Substitutions in a minibinder against HslV

The target is the ATP-dependent protease subunit HslV from Cytophagales.

Target sequence: MEKIHATTVLGVLHNGTVALGADGQATMGNTVAKSNVKKIRTLQGGKILVGFAGSTADAFTLLDRFEEKLNGYGGNMKRAAIELAKDWRTDRYLRKLEAMMITANKDEILVISGTGDVLEPENGIASIGSGGNFALSAAQALKKHATHLSAEEMVREGLTIAADLCIYTNHNLVIEKVVQ

Starting minibinder: MTVRIFLTDLDLSEERVAEAARGFGLPPGVEIRVRPPREDPDDDTYDEDDFVPFNAPPEGGRLVARRQ

Computed backbone of the complex, before any changes:
Amino acid sequence: MEKIHATTVLGVLHNGTVALGADGQATMGNTVAKSNVKKIRTLQGGKILVGFAGSTADAFTLLDRFEEKLNGYGGNMKRAAIELAKDWRTDRYLRKLEAMMITANKDEILVISGTGDVLEPENGIASIGSGGNFALSAAQALKKHATHLSAEEMVREGLTIAADLCIYTNHNLVIEKVVQ
Amino acid sequence: MTVRIFLTDLDLSEERVAEAARGFGLPPGVEIRVRPPREDPDDDTYDEDDFVPFNAPPEGGRLVARRQ
Repeated sequence: MEKIHATTVLGVLHNGTVALGADGQATMGNTVAKSNVKKIRTLQGGKILVGFAGSTADAFTLLDRFEEKLNGYGGNMKRAAIELAKDWRTDRYLRKLEAMMITANKDEILVISGTGDVLEPENGIASIGSGGNFALSAAQALKKHATHLSAEEMVREGLTIAADLCIYTNHNLVIEKVVQ
Repeated sequence: MTVRIFLTDLDLSEERVAEAARGFGLPPGVEIRVRPPREDPDDDTYDEDDFVPFNAPPEGGRLVARRQ
């Protein structure tokens, strides 16, 4: 059975800057349930950004657990992500949750999935959600051919293109920059 | 495009890596490199040689899909 789903998040690391953005749409099946969902959380005073897609209720649980891991590991994002992924795969309650998360700091972007693994893109681009592949493709072309753009500009353009193409992605964007 | 996946169990089978790749929604043609968990969970050292290529066809053959 399907619940309310958050749909599109894009993160870009480019030329020493990092941005994470998302659209505002949440859907229930093929119906727009909300147009202004906040899918990005700032943690550690803005040094770490987290975005989510999938079941919104499940995402709040995972965000809370991720923040606990961050606090327990001194703000070490990669360690917190790996430890959350371990819990996600092995915990009888968490492994039922349907969400994906992107987390980013000044050095890297990571994706955490419900299979309990952590993905690190080599090219500094990560996306999740129904419009994710549209956003990813646009950002890849921008990193290749429009290297003068900032990470935020690439995220904004990538999400705009995803919103033009994906019926589950709207143009009500929120974009945050990682605080250096 | 290449991605690195940190697996959270010791199973490096084709099925386990495929499960992870589906979970991330990876598009076709993405080259995947995987690393199993470290014995010491506090070991956060990074070594590219710890990552095993997967789903990338080697020239002239199959990579890990060979039955042996």

All structures and binding changes described here are computational predictions, not laboratory measurements.

The first design makes R4H in the starting binder, the initial reference. R4, on the first strand, forms a backbone hydrogen bond with target E120 and a salt bridge with E122. The variant is predicted to be the weaker binder. It cannot be placed reliably, plausibly because the shorter, mostly neutral histidine cannot replace arginine's charge pairing.

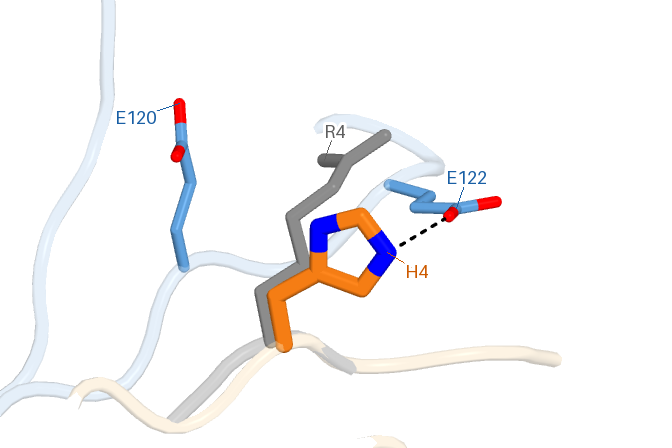
R4H near target E120 and E122, with the old side chain gray, the new one orange and target residues blue. Each close-up shows one of several predicted models, with close polar atoms joined by dashes; the discussion ignores those that don't recur across predictions.

The next design combines R4E, F24I, L26M and D42N. Besides R4, this replaces F24, which rests on target V111–S113 and D117–L119, L26, which touches L119, and D42, which pairs with R79. Computation predicts much weaker binding. No dependable pose emerges. Lost salt bridges, an acid facing E122 and a smaller side chain at 24 could all contribute.

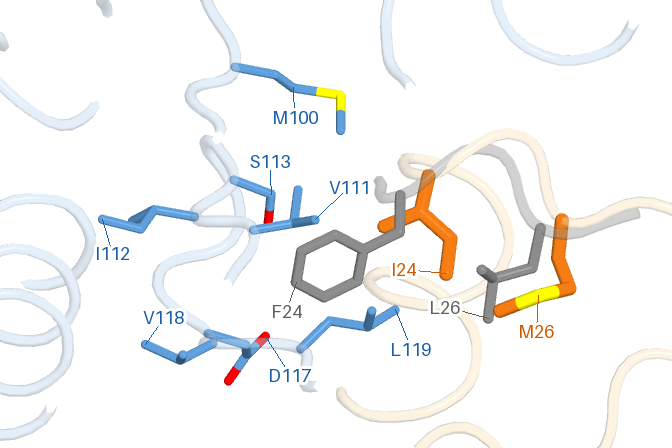
F24I and L26M laid onto the earlier pose, near target V111, V118 and L119.

T2N, R4K, R16D and P41W follow. Binder T2 and R4 contact target E122, R16 pairs with D117, and the P41 backbone hydrogen-bonds to R79. With these substitutions, the modelled binder holds the target far less tightly. Its placement is uncertain. Lysine retains the charge at 4, but aspartate at 16 may repel D117.

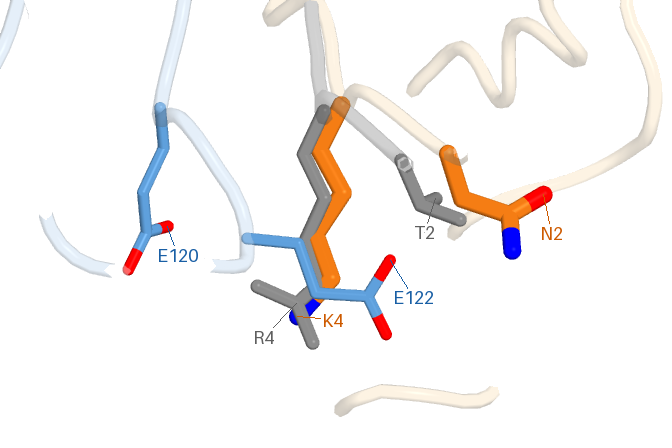
R4K and T2N near target E120 and E122.

Another design carries R4Y, A20T, F24M and R35M. Along with R4 and F24, it changes A20, which lies against target D117, and R35, which grazes I82. The predicted result is much poorer binding. The pose is unresolved, and losing the charge at 4 and the ring at 24 may both matter.

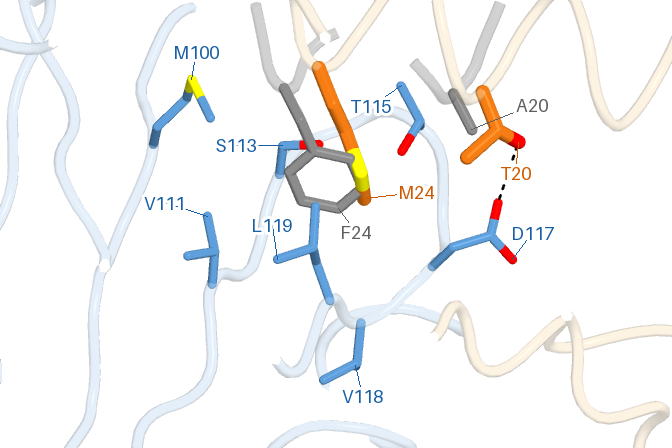
F24M and A20T near target V111, D117 and L119.

M1F and E19L are tested together. Binder M1 touches target L136, while E19, on the first helix, pairs with R89 and contacts T115. Relative to the reference, this variant is the weaker predicted binder. No trustworthy pose is found. Leucine cannot form the salt bridge, and phenylalanine may fit L136 less readily than flexible methionine.

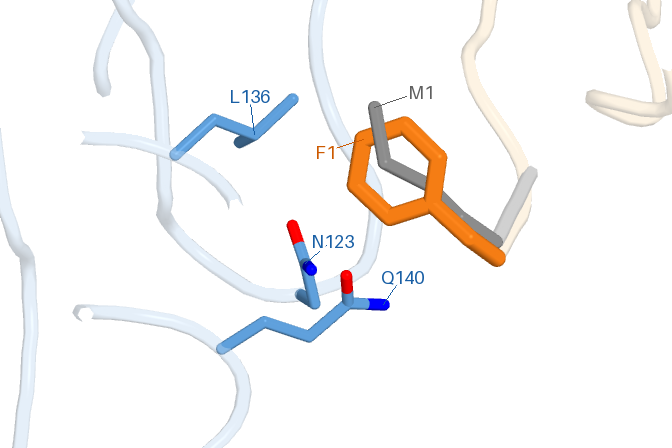
M1F near target L136 and Q140.

P57E replaces a third-strand proline that has no persistent target contact. The substitution is predicted to strengthen binding, and the design becomes the reference. E57 also stays clear of the target, while binder L7 gains contact with D117 and P41 loses its hydrogen bond to R79. The contacts do not explain the gain, though removing proline may favor the strand.

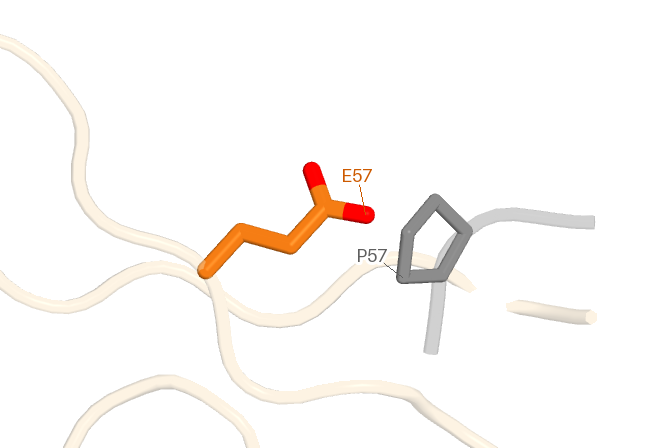
P57E, with the old binder laid onto the new pose and no target residue close enough to draw.

L7I, R16L, L26M and P41N alter residues that touch target D117 (L7 and R16), L119 (L26) and R79 (P41). With them, binding is expected to be far weaker. The complex cannot be modelled with confidence. Loss of the R16 salt bridge is one possible cause.

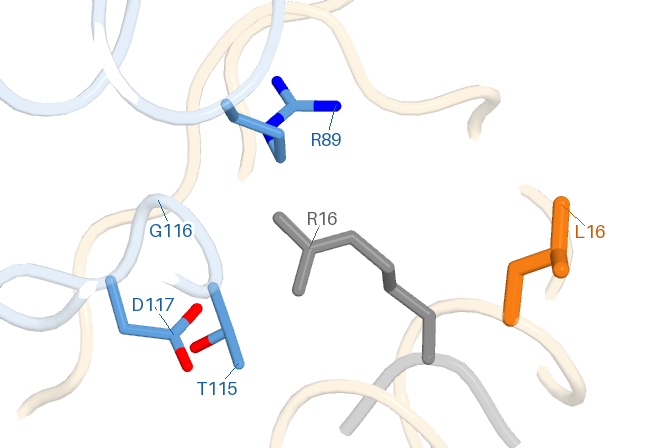
R16L near target R89, T115 and D117.

E19D shortens the acid that pairs with target R89. Predicted binding is about the same, so the reference stands. D19 only brushes T115, and binder A20 loses contact with D117. This salt bridge therefore seems dispensable, which also weakens it as an explanation for the M1F/E19L result.

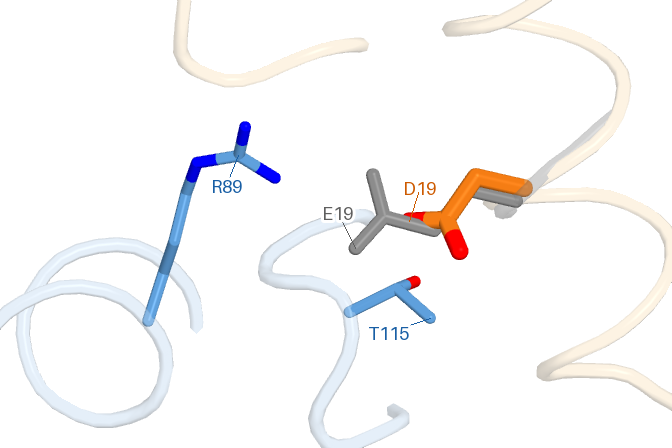
E19D near target R89 and T115.

I32L and R38K change a second-strand residue and a loop residue, neither in lasting contact with the target. This variant is computed to be the stronger binder and becomes the reference. Neither new side chain engages the target, and binder I5 loses contact with L119, so the contacts leave the gain unexplained.

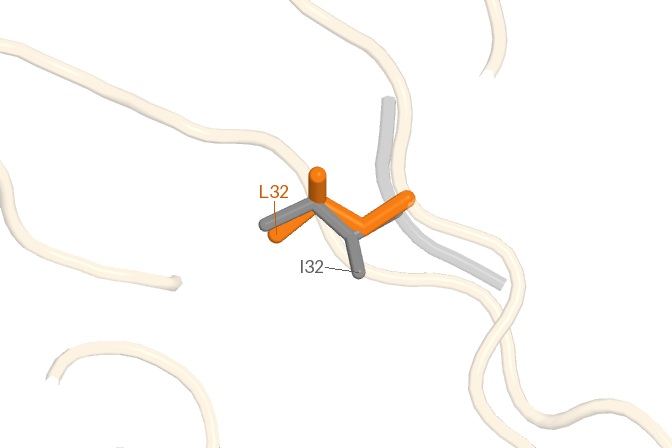
I32L, with no target residue close enough to draw.

L10P, A20S, P28A and V30T come next. Of the original residues, only A20 consistently touches the target, at D117. The set is predicted to strengthen binding and is carried forward. S20 now hydrogen-bonds to D117, as does the binder's T8 backbone, although D9 sits near that like charge and E19 loses its salt bridge to R89. A small hydroxyl plausibly suits the carboxylate, but serine's contribution is not isolated.

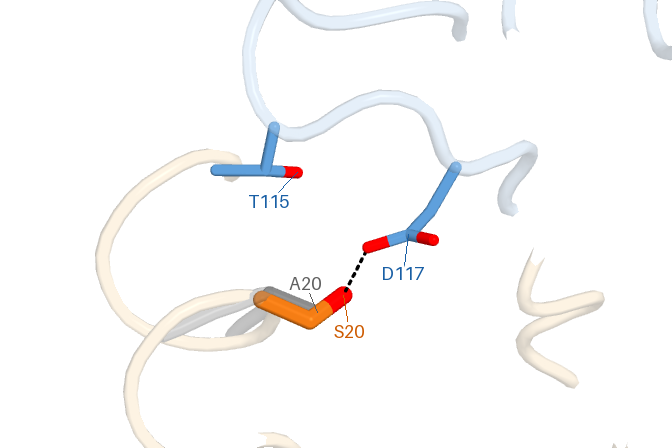
A20S near target T115 and D117.

The following design has F6Y, D9L, E19M and D44E. Binder F6 rests against target K78 and V118, sharing a backbone hydrogen bond with the latter, and D9 pairs with R89. E19 grazes T115, and D44 grazes N76 and R79. With these changes, predicted binding is far less tight. No reliable pose results, perhaps because the R89 pairing is lost or the added hydroxyl fits poorly at 6.

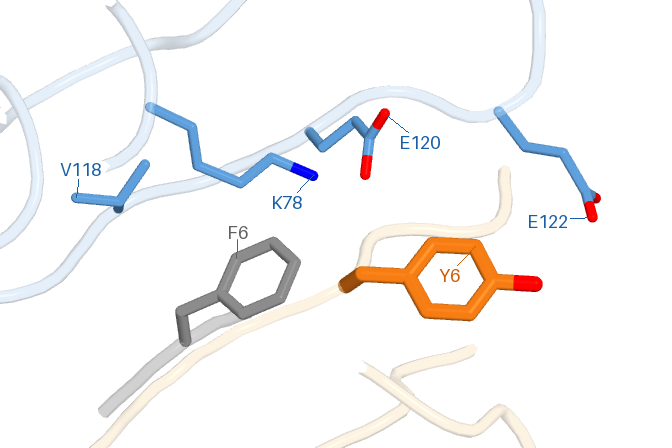
F6Y laid onto the earlier pose, near target K78 and V118.

M1G, R4Y, G23R and F24M are then combined. M1 touches target L136, R4 pairs with E122, G23 skims M100, S113 and T115, and F24 covers the strand surface, now including M100. The prediction is for poorer binding. G1 loses L136, Y4 keeps the backbone bond to E120 without the salt bridge, and R23 lies against T115. M24 reaches only M100, V111 and L119. Reduced packing and lost charge pairing probably outweigh the new contacts, which include binder T2 hydrogen-bonding to E122.

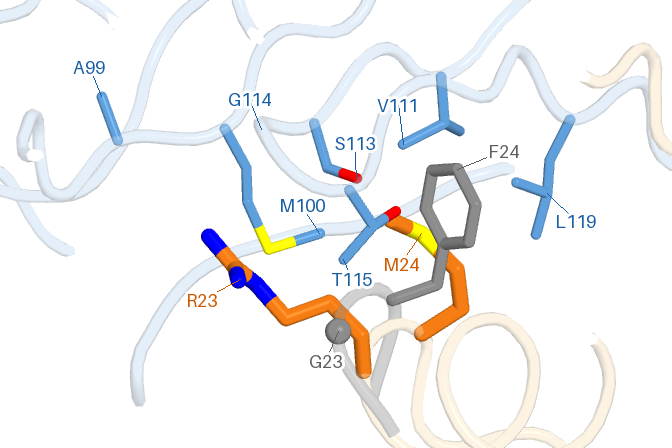
F24M and G23R near target M100, V111, T115 and L119.

R4Q, R16Q, F24Y and D44N replace the arginines paired with target E122 and D117, the broadly contacting phenylalanine, and an acid at the edge of N76 and R79. The variant is a much weaker predicted binder than the reference. Q4 hydrogen-bonds to E122, Q16 disengages, and N44 remains peripheral. Y24 keeps most of the packing and hydrogen-bonds to the V111 and D117 backbones. Neutral hydrogen bonds may not make up for the lost salt bridges, though tyrosine could carry its own cost.

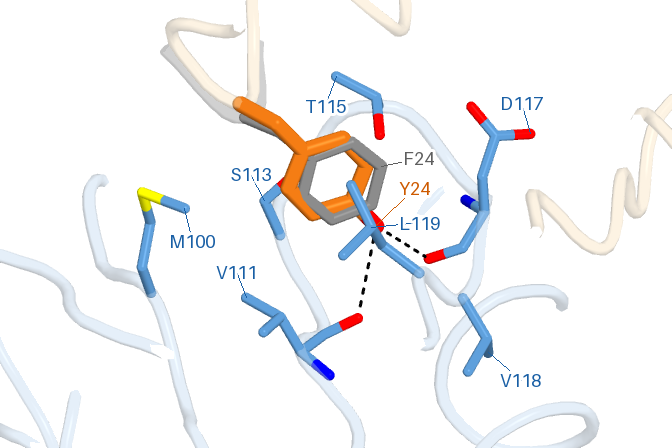
F24Y near target M100, V111, D117 and L119.

S20I and F24I change the helix face, where S20 hydrogen-bonds to target D117 and F24 spans the adjoining strands. The pair is predicted to weaken binding greatly. I20 touches D117 but cannot hydrogen-bond through its side chain, and I24 retains only M100 and L119. Binder V3 and L7 also lose contact with P121 and D117, respectively. Branched aliphatic side chains seem to supply neither serine's polarity nor the ring's breadth.

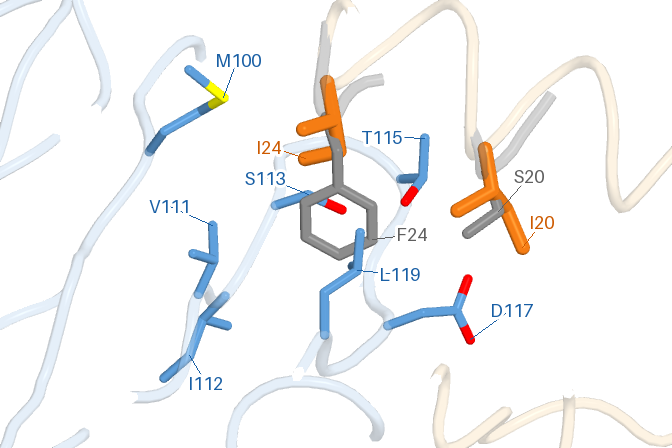
F24I and S20I near target M100, D117 and L119.

P10A and D49A affect loop residues without sustained target contact. With both, the binder is expected to hold about as tightly, and the reference is unchanged. Neither alanine engages the target, and binder D9 is no longer close to D117. Proline at 10 thus seems unnecessary for keeping the earlier gain.

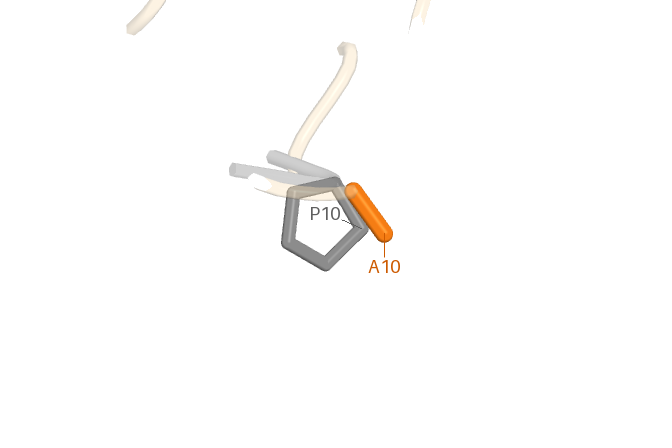
P10A, with no target residue close enough to draw.

D42E lengthens the loop acid paired with target R79. Predicted binding is essentially unchanged, and the substitution is not kept. E42 preserves the salt bridge, suggesting that this loop accommodates either length.

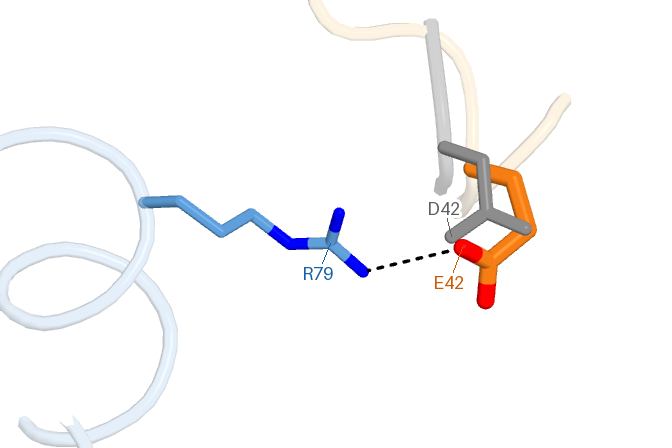
D42E near target R79.

The best design overall carries L10P, A20S, P28A, V30T, I32L, R38K and P57E. It has a confidently modelled interface and is predicted to bind far better than the start, although only S20 among the new residues steadily contacts the target.

Final minibinder: MTVRIFLTDPDLSEERVAESARGFGLPAGTELRVRPPKEDPDDDTYDEDDFVPFNAEPEGGRLVARRQ

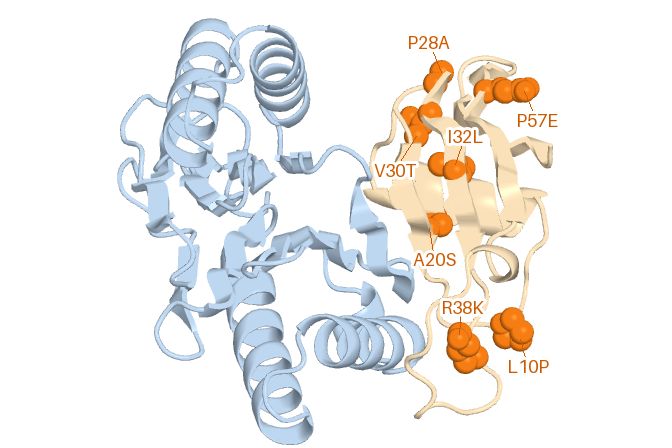
The final complex, with the target pale blue, the binder pale orange and side chains that differ from the start as orange spheres.

The predictions favor a binder whose first strand makes backbone hydrogen bonds through positions 2, 4 and 6 to target E122, E120 and V118, with arginine at 4 facing E122. On the helix, they favor phenylalanine at 24 over target M100, V111 and L119, with arginine at 16 and a small polar serine at 20 serving D117. Around this core, binder M1, F6 and L26 provide nonpolar contacts, T8 hydrogen-bonds to target G116 and D117, D9 pairs with R89, and either acid at 42 pairs with R79. The salt bridge from 19 appears optional.

The predictions disfavor removing the positive charge at 4 or 16, replacing the ring at 24, and pairing that replacement with a bulky nonpolar residue at 20. Of these, only position 4 is tested alone, so the rest is inferred from combined substitutions. Positions away from the interface also merit attention, since changes there can improve predicted binding without touching the target.